# Nanobody recognition of a bacterial UPF0251 protein

The target is the bacterial UPF0251 protein SAMN05444280_11519.

Target sequence: MPRPKNSRSIHEPPLFTEFKPVGVAAKSLLQNNLSLDEYEAVRLADLLELSHEEAAGEMEISRSTFSRLVAVARAKITDTLVNGKMLTIGGGNIHFRKNIIRCLDCGYLFKTKINSTLQKCPQCQSNRLQNLAGGFGHGRCCTKI

Starting nanobody, numbered sequentially rather than by an antibody scheme: EVQLVESGGGLVQPGGSLTLSCAASGFTFRPYYMAWYRQAPGKKRELVAGIINRGVTDYMDSVKGRFTISRDNAKNSVYLQMNSLRAEDTAVYYCATDDGLGTGPGLGSSDYLWGQGTLVTVSS

This is the structural model for those sequences.
Amino acid sequence: MPRPKNSRSIHEPPLFTEFKPVGVAAKSLLQNNLSLDEYEAVRLADLLELSHEEAAGEMEISRSTFSRLVAVARAKITDTLVNGKMLTIGGGNIHFRKNIIRCLDCGYLFKTKINSTLQKCPQCQSNRLQNLAGGFGHGRCCTKI
Amino acid sequence: EVQLVESGGGLVQPGGSLTLSCAASGFTFRPYYMAWYRQAPGKKRELVAGIINRGVTDYMDSVKGRFTISRDNAKNSVYLQMNSLRAEDTAVYYCATDDGLGTGPGLGSSDYLWGQGTLVTVSS
């Protein structure tokens, strides 16, 4: 029986959401999608080297759910690399703890609290800013504990 | 309480060497990403070098081949070996990280945790 979907805690949004072989048009590539919870699972287990129990705690899910997420994520990533696919990152019922902002004029990336009101790029003072958490529809709703 | 403590700055002649150290404490998990930034008088703070948990490193172009970042996870410390120092390397050097679970190198952040800085002066 499928478990009810709960919002899963993700630390920060991904910096980029599309990855492909260089010099190959996206329309000519098969595609894998990594959901945000799958992305976070491999980030916590494989980059941060947390145990599955520790990582599951950070995501506010069970250890067994985490183990399934990371296994699926690893398979999708490996298939992407081995078979030359495009990888996209998005979807999932999640909330972010922190935000990342991209300046559209100078490219500067910087972290903020998820509920911050953005004014200007700290590097070039541009007001043309991209809210990376907001691209997933998770602005103010992710300020709750 | 989380904190970063830098040491190892000082006065050195051009062509000389220094090793900077940064000890991290108070984090729930070992910080994934640690970095050295520097700020010369009248200039903006700039990334010098960064290192992740697994030893993958990044350097700004002007220090490649002269500076080496390393970390000792058992001591929660990061180091910057600076060789072949030049006058333009004169700056206050800051150790920086996020809350320990953050995104990797190259980010500037108003939310980074910063040390107090250590002064490096390269002068005859």

All structures and binding outcomes here are computed, not measured.

## 1. F29R and L107P

The first variant combines F29R in CDR1 with L107P in CDR3, and computed binding stays about level. The binder's Phe29 lies against the target's Leu50, Glu54 and Glu58; arginine keeps the Leu50 contact and forms a salt bridge with Glu58. Proline at 107 gives up leucine's packing against the target's Leu15, Ile100, Leu109 and Lys111, and the binder's Asp98 loses its salt bridge to Lys111. Gains and losses may cancel. The starting design remains the incumbent, the best so far.

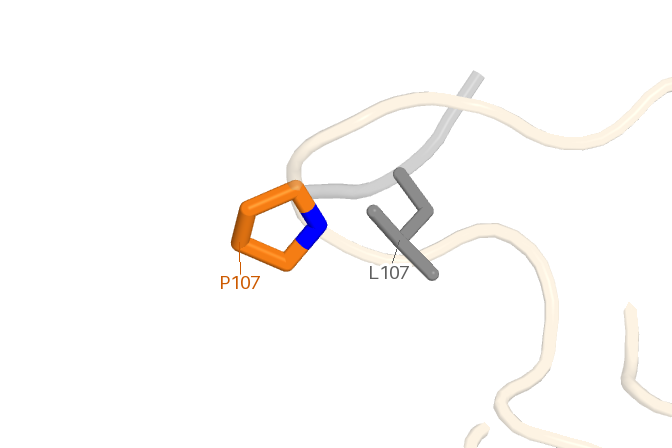
L107P, with the old binder laid onto the new pose, the old side chain gray and the new one orange; target residues, blue in close-ups, are too distant to appear. The close-ups each come from a single predicted structure, whose polar contacts are dashed; the text goes by what most predictions agree on, which may be fewer bonds.

## 2. Y32M and Y112Q

With Y32M in CDR1 and Y112Q in CDR3, the variant comes out behind in the prediction. In the incumbent, Tyr32 rests on the target's Leu47 and Leu48, and Tyr112 on the target's Lys111. Flexible side chains may be poor substitutes for these broad rings, but the variant cannot be placed reliably on the target, and the two effects cannot be separated.

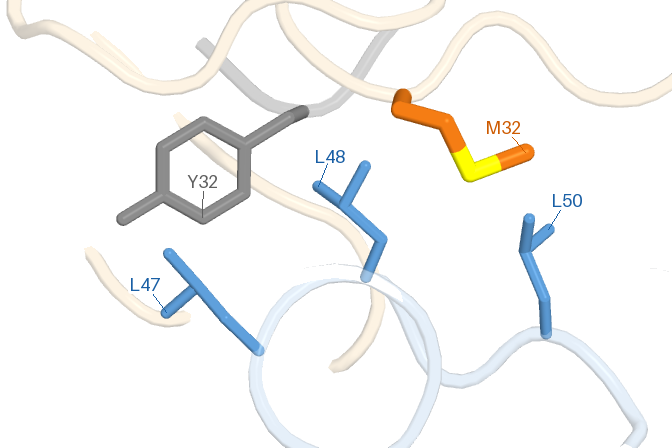
Y32M beside the target's Leu47, Leu48 and Leu50.

## 3. D99N and L101V

Computed binding goes down with the CDR3 pair D99N and L101V. The binder's Asp99 hydrogen-bonds to the target's His11 and pairs with its Lys98, while Leu101 contacts the target's His11 and Glu58 and bonds through its backbone to Arg43. Asparagine removes a charge and valine shortens the reach. Either could matter, but the new contacts are too uncertain to say.

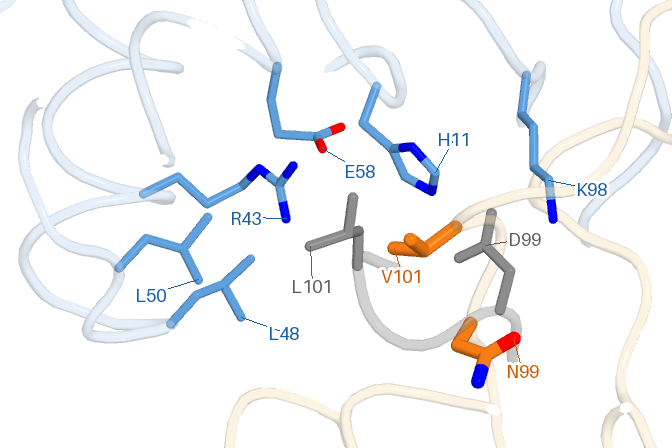
D99N and L101V laid onto the incumbent's pose, near the target's His11, Arg43, Glu58 and Lys98.

## 4. R30S and R54F

R30S in CDR1 and R54F in CDR2 put the variant behind in the prediction. The incumbent's Arg30 has no stable partner, whereas its Arg54 forms a salt bridge with the target's Glu49 and a hydrogen bond to the Asp46 backbone. Phenylalanine can make neither, so R54F is the likelier cause, although no dependable model of this complex emerges.

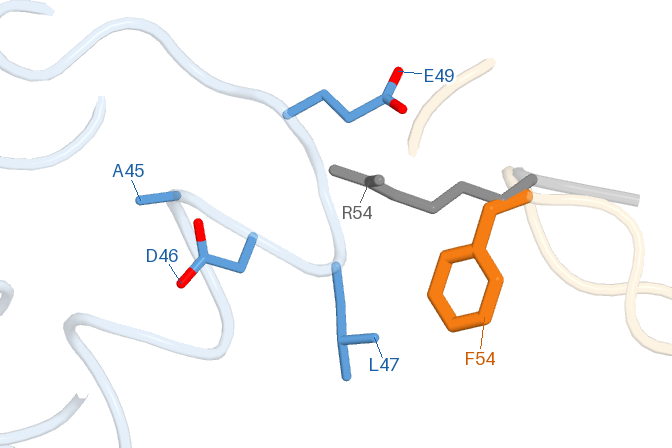
R54F laid onto the incumbent's pose, with the target's Ala45, Asp46, Leu47 and Glu49.

## 5. D99E and G104R

With D99E and G104R, both in CDR3, the variant comes out ahead in the prediction. The binder's Gly104 makes no lasting contact, but arginine there forms a salt bridge with the target's Glu12, lies against Leu15 and hydrogen-bonds to Tyr39. A long hydrocarbon stem with a charged tip suits this mixed surface.

Meanwhile, Glu99 loses aspartate's links to the target's His11 and Lys98, and the binder's Phe29 leaves the target's Glu58. The contacts point to Arg104, though the pairing prevents firm credit. Both mutations pass into the new incumbent.

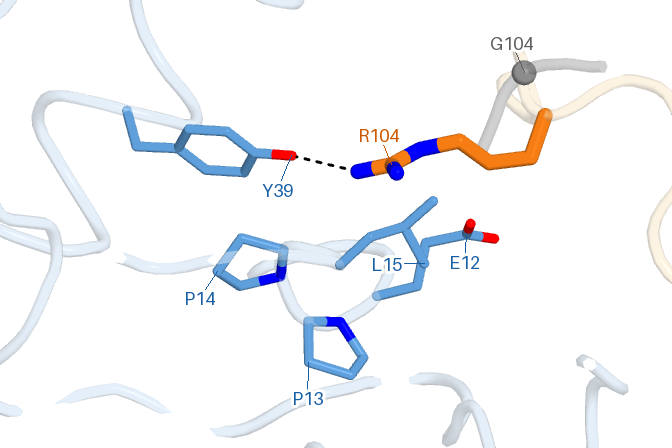
G104R among the target's Glu12, Pro13, Pro14, Leu15 and Tyr39.

## 6. L107R and S109R

The CDR3 mutations L107R and S109R send computed binding sharply down. The incumbent's Leu107 sits against the target's Leu109 and Lys111, and its Ser109 touches the same lysine. The variant has no trustworthy placement, but two new positive charges beside a lysine, one replacing a hydrophobic contact, are a plausible liability.

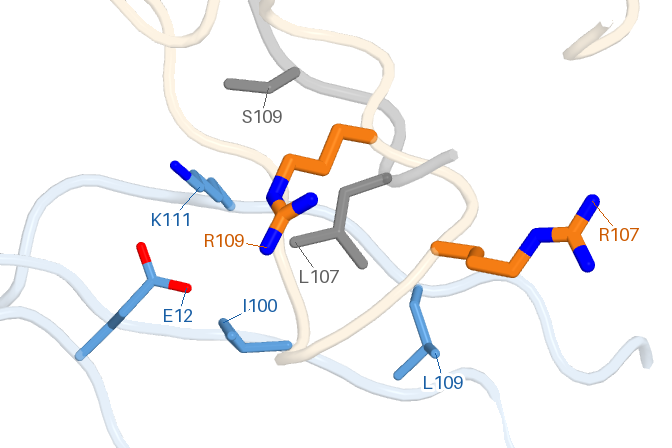
L107R and S109R laid onto the incumbent's pose, with the target's Glu12, Ile100, Leu109 and Lys111.

## 7. N53Y

N53Y, in CDR2, comes out behind in the prediction. Asparagine only grazes the target's Leu48 and Glu49, and tyrosine grazes Glu49 alone. Nearby, the binder's Arg30 gains bonds to those two residues, and its Phe29 replaces Tyr32 against the target's Leu50. The binder's Ile52 also loses the target's Leu47. The larger ring appears to rearrange its neighbours while adding little itself.

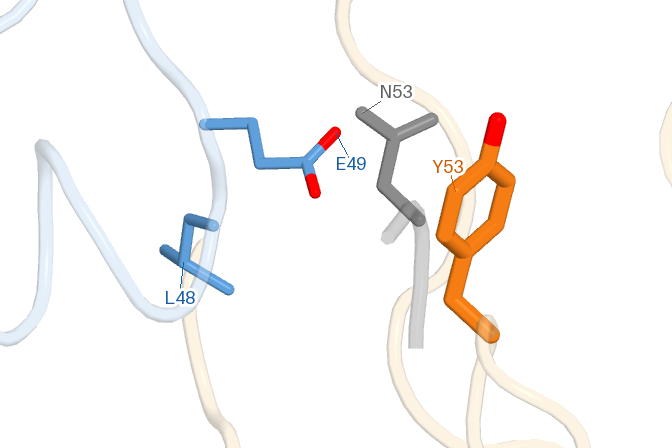
N53Y next to the target's Leu48 and Glu49.

## 8. G108P and S109R

When CDR3 carries G108P and S109R, computed binding goes down. The binder's Gly108 makes backbone-to-backbone hydrogen bonds with Leu109 and Lys111 in a target strand. Proline, which lacks an amide hydrogen, makes neither here and instead leans on the target's Tyr108. The binder's Arg109 brings positive charge close to that same Lys111. Either change could outweigh the salt bridge gained between the binder's Glu99 and the target's Lys98.

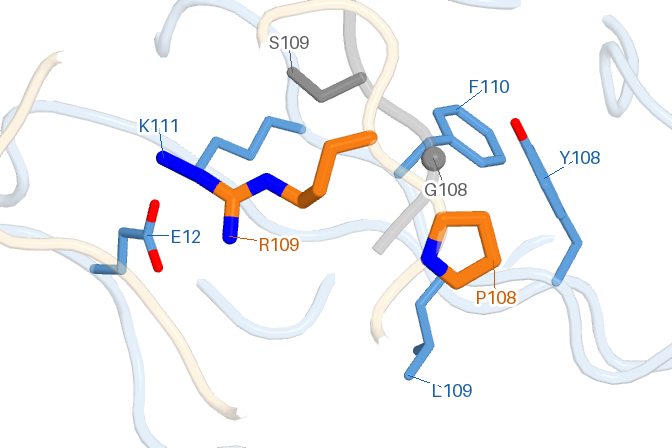
G108P and S109R with the target's Glu12, Tyr108, Leu109, Phe110 and Lys111.

## 9. L101Q and G108M

The variant bearing L101Q and G108M in CDR3 falls behind in the prediction. The incumbent's Leu101 touches the target's His11, Leu48 and Glu58, with a backbone bond to Arg43; glutamine engages only His11. Methionine at 108 keeps the backbone bond to the target's Lys111 but loses the one to Leu109. Both losses may contribute, despite the return of the binder's Phe29 to the target's Glu58.

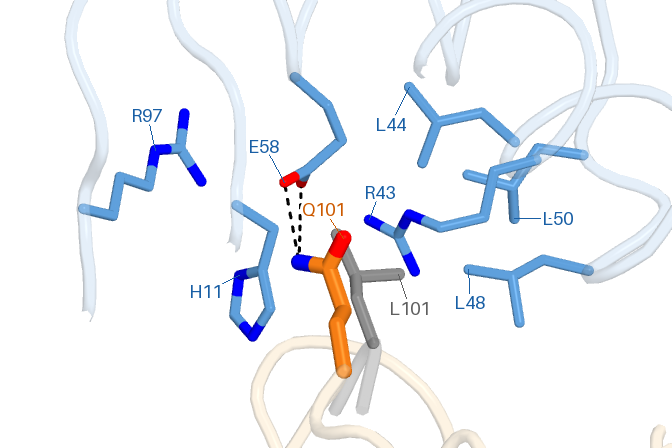
L101Q with target residues including His11, Arg43, Leu48 and Glu58.

## 10. R54L

Computed binding goes down with R54L in CDR2. Leucine still lies against the target's Glu49 but cannot reproduce arginine's salt bridge, which suggests that the charge is useful here. The surroundings shift too: the binder's Phe29 gains the target's Leu50, Glu54 and Glu58, while the binder's Tyr32 and Ile52 part from Leu50 and Leu47, respectively.

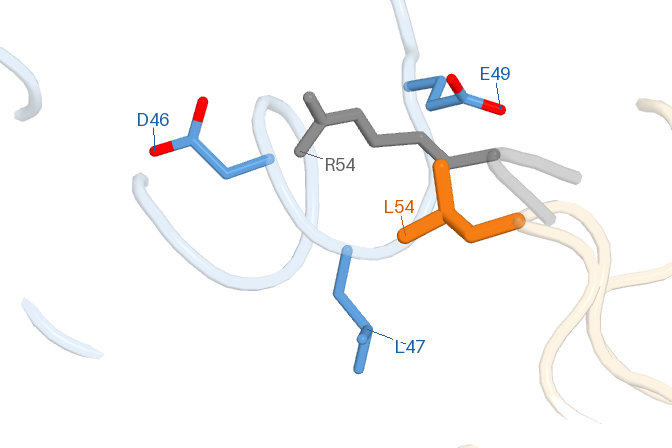
R54L beside the target's Asp46, Leu47 and Glu49.

## 11. G108P

On its own, G108P leaves computed binding essentially unchanged. Proline keeps glycine's backbone bond to the target's Lys111 and trades the Leu109 bond for packing against Tyr108. The binder's Arg30 gains a bond to the target's Glu49 backbone, while its Tyr32 and Leu101 lose packing around the target's Leu48. Since proline alone is tolerated, S109R probably accounts for the decline in variant 8. The incumbent stands.

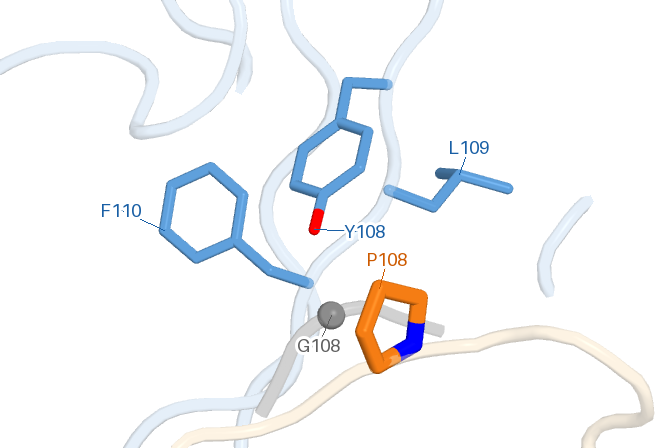
G108P alongside the target's Tyr108, Leu109 and Phe110.

## 12. Y33A and G108P

Pairing Y33A in CDR1 with G108P makes computed binding go up. The binder's Tyr33 has no persistent contact, and alanine merely brushes the target's Leu48. Pro108 keeps the backbone bond to the target's Lys111, and the binder's Tyr32 and Leu101 shed packing as before. New hydrogen bonds join the binder's Asp98 and Gly100 to the target's His11, and its Thr103 to the target's Arg43.

Comparison with variant 11 credits Y33A, at least alongside proline. Removing the ring may let CDR3 settle more favorably. This variant becomes the incumbent.

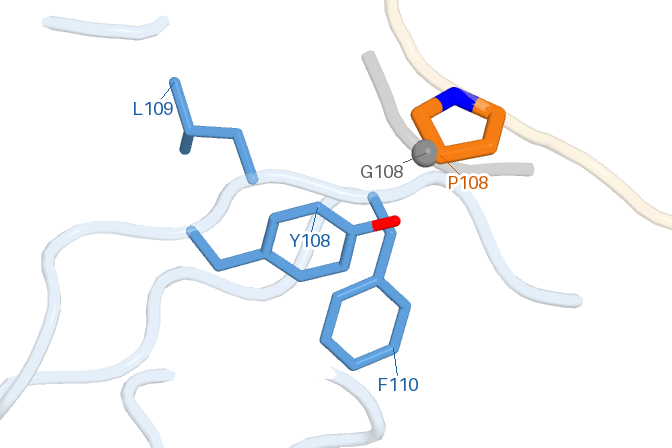
G108P in this variant, with the target's Tyr108, Leu109 and Phe110.

## 13. A33Y and R104N

The reversion A33Y, combined with R104N, comes out far behind in the prediction. The incumbent's Arg104 pairs with the target's Glu12, lies against Leu15 and Ile100, and hydrogen-bonds to Pro13, Tyr39 and Lys111. Short, neutral asparagine manages only a hydrogen bond to Glu12 and packing against Leu15 and Lys111.

The restored Tyr33 again finds no steady partner. Packing around the target's Leu48 returns, but the binder's Asp98 and Gly100 lose their bonds to the target's His11, and Arg30 its salt bridge to the target's Glu54. Both mutations probably contribute.

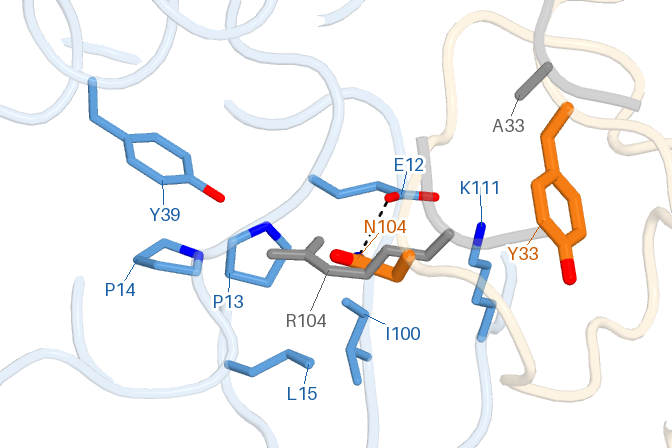
R104N and A33Y, with target residues including Glu12, Leu15, Tyr39 and Lys111.

## 14. G102Y

With G102Y in CDR3, computed binding drops steeply. Glycine makes only glancing contact with the target's His11, Arg43 and Lys111, and tyrosine does no more with His11, Glu12 and Lys111. However, the binder's Asp98 loses its hydrogen bond to His11, and its Arg104 loses those to the target's Pro13 and Lys111. Glycine's small size or backbone freedom may be what lets these neighbours align.

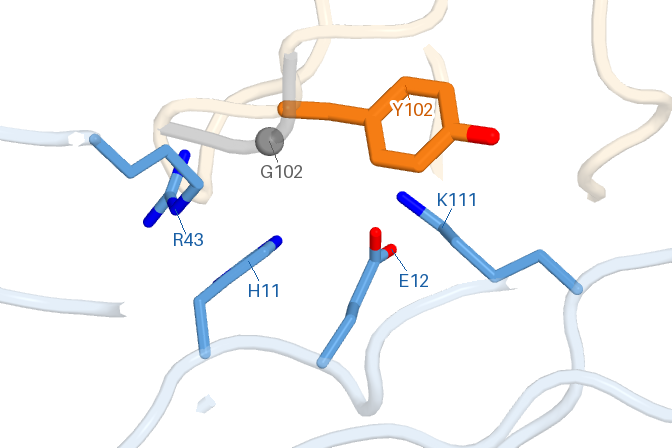
G102Y near the target's His11, Glu12, Arg43 and Lys111.

## 15. L107I

L107I, in CDR3, comes out ahead in the prediction. Leucine contacts the target's Ile100, Leu109 and Lys111; isoleucine gives up Ile100 but adds Leu15 and Phe110. Branching closer to the backbone seems to fit this largely hydrophobic patch better, even though the binder's Asp111 loses contact with the target's Lys113. The mutation is carried forward.

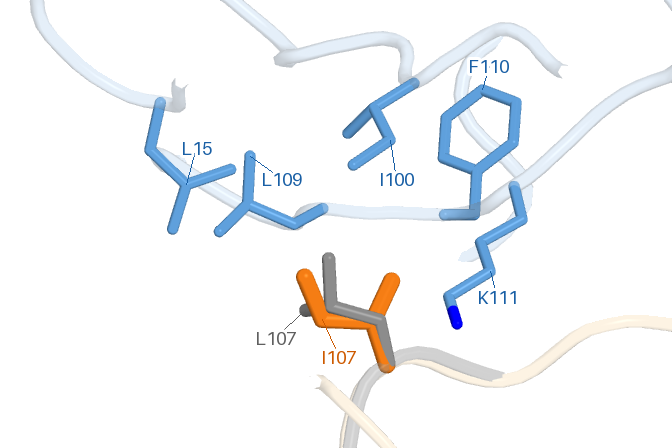
L107I among the target's Leu15, Ile100, Leu109, Phe110 and Lys111.

## 16. D98E

The CDR3 mutation D98E finishes about even with the incumbent in the prediction. Glutamate preserves aspartate's hydrogen bond to the target's His11 and salbridge-forming contact with Lys111, adding packing against both and a salt bridge to Lys98. Yet it remains near the target's like-charged Glu12, and the binder's Tyr112 no longer rests on Lys111. These effects may offset each other, and the binder keeps Asp98.

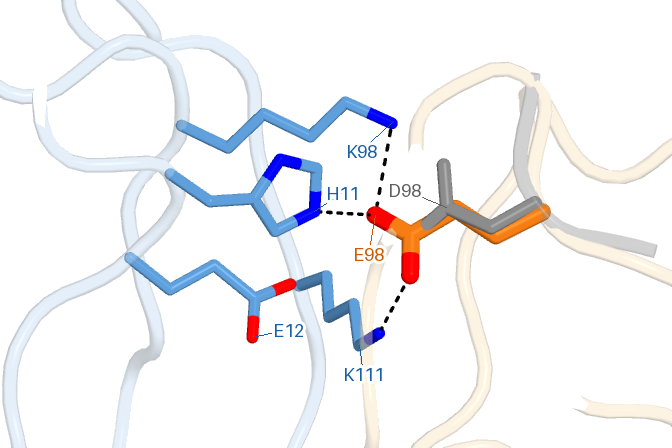
D98E with the target's His11, Glu12, Lys98 and Lys111.

## 17. P108I and D111W

P108I and D111W, both in CDR3, leave the variant far behind in the prediction. Isoleucine loses proline's backbone bond to the target's Lys111 and scarcely reaches that residue. Tryptophan lies against the same lysine but forfeits aspartate's salt bridge to the target's Lys98. The binder's Lys44, Asp98 and Arg104 also lose hydrogen bonds to the target's Pro122, His11 and Lys111, respectively. Hydrophobic bulk apparently cannot replace this polar network, though neither mutation is tested alone.

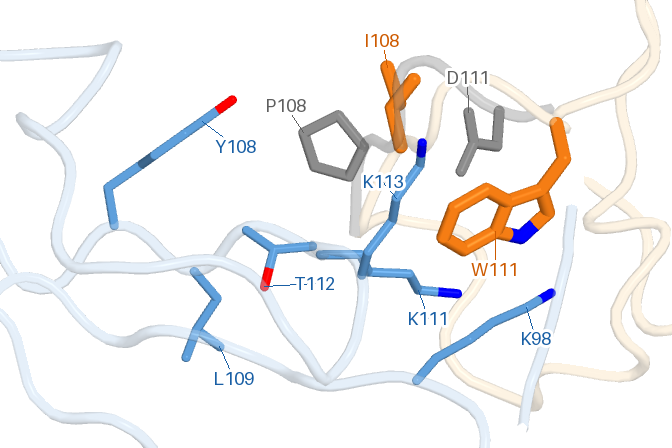
P108I and D111W with target residues including Lys98, Tyr108, Leu109 and Lys111.

## What the target asks of a binder

Variant 15 is the best design overall and comes out far ahead of the start in the prediction, with a confidently modelled interface. It carries Y33A, D99E, G104R, L107I and G108P.

Final nanobody: EVQLVESGGGLVQPGGSLTLSCAASGFTFRPYAMAWYRQAPGKKRELVAGIINRGVTDYMDSVKGRFTISRDNAKNSVYLQMNSLRAEDTAVYYCATDEGLGTRPGIPSSDYLWGQGTLVTVSS

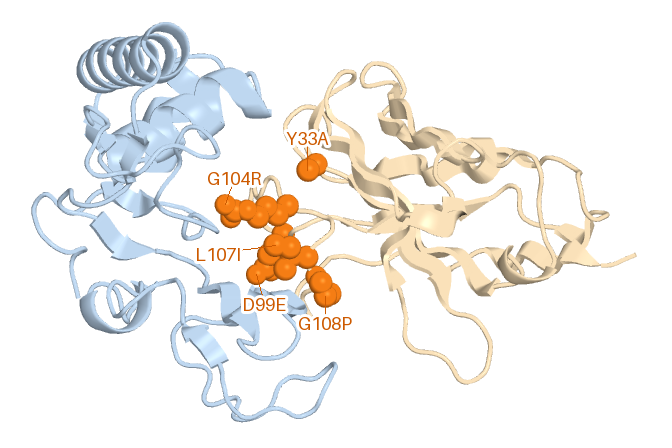
The final complex, with the target pale blue, the binder pale orange and side chains that differ from the start as orange spheres.

The predictions favor an interface carried by CDR3. They suggest a long, positive side chain at binder position 104, reaching the target's Glu12, Leu15 and Tyr39, and a branched hydrophobic one at 107, preferably isoleucine. Glycine or proline at 108 can pair its backbone with the target's Lys111. Acidic residues at 98, 99 and 111 complement the target's Lys98 and Lys111, while leucine at 101 supplies packing. Small residues are favored at 33 and 102, apparently for the bonds they allow others to make.

In CDR2, the predictions prefer asparagine to tyrosine at 53 and arginine to leucine at 54, although the final contacts do not explain the latter. They disfavor a large ring at 102 and arginine at 109, beside the target's Lys111. Paired mutations also caution, less directly, against shortening Arg104, placing a positive charge at 107, or trading the polar bonds of 108 and 111 for hydrophobic bulk.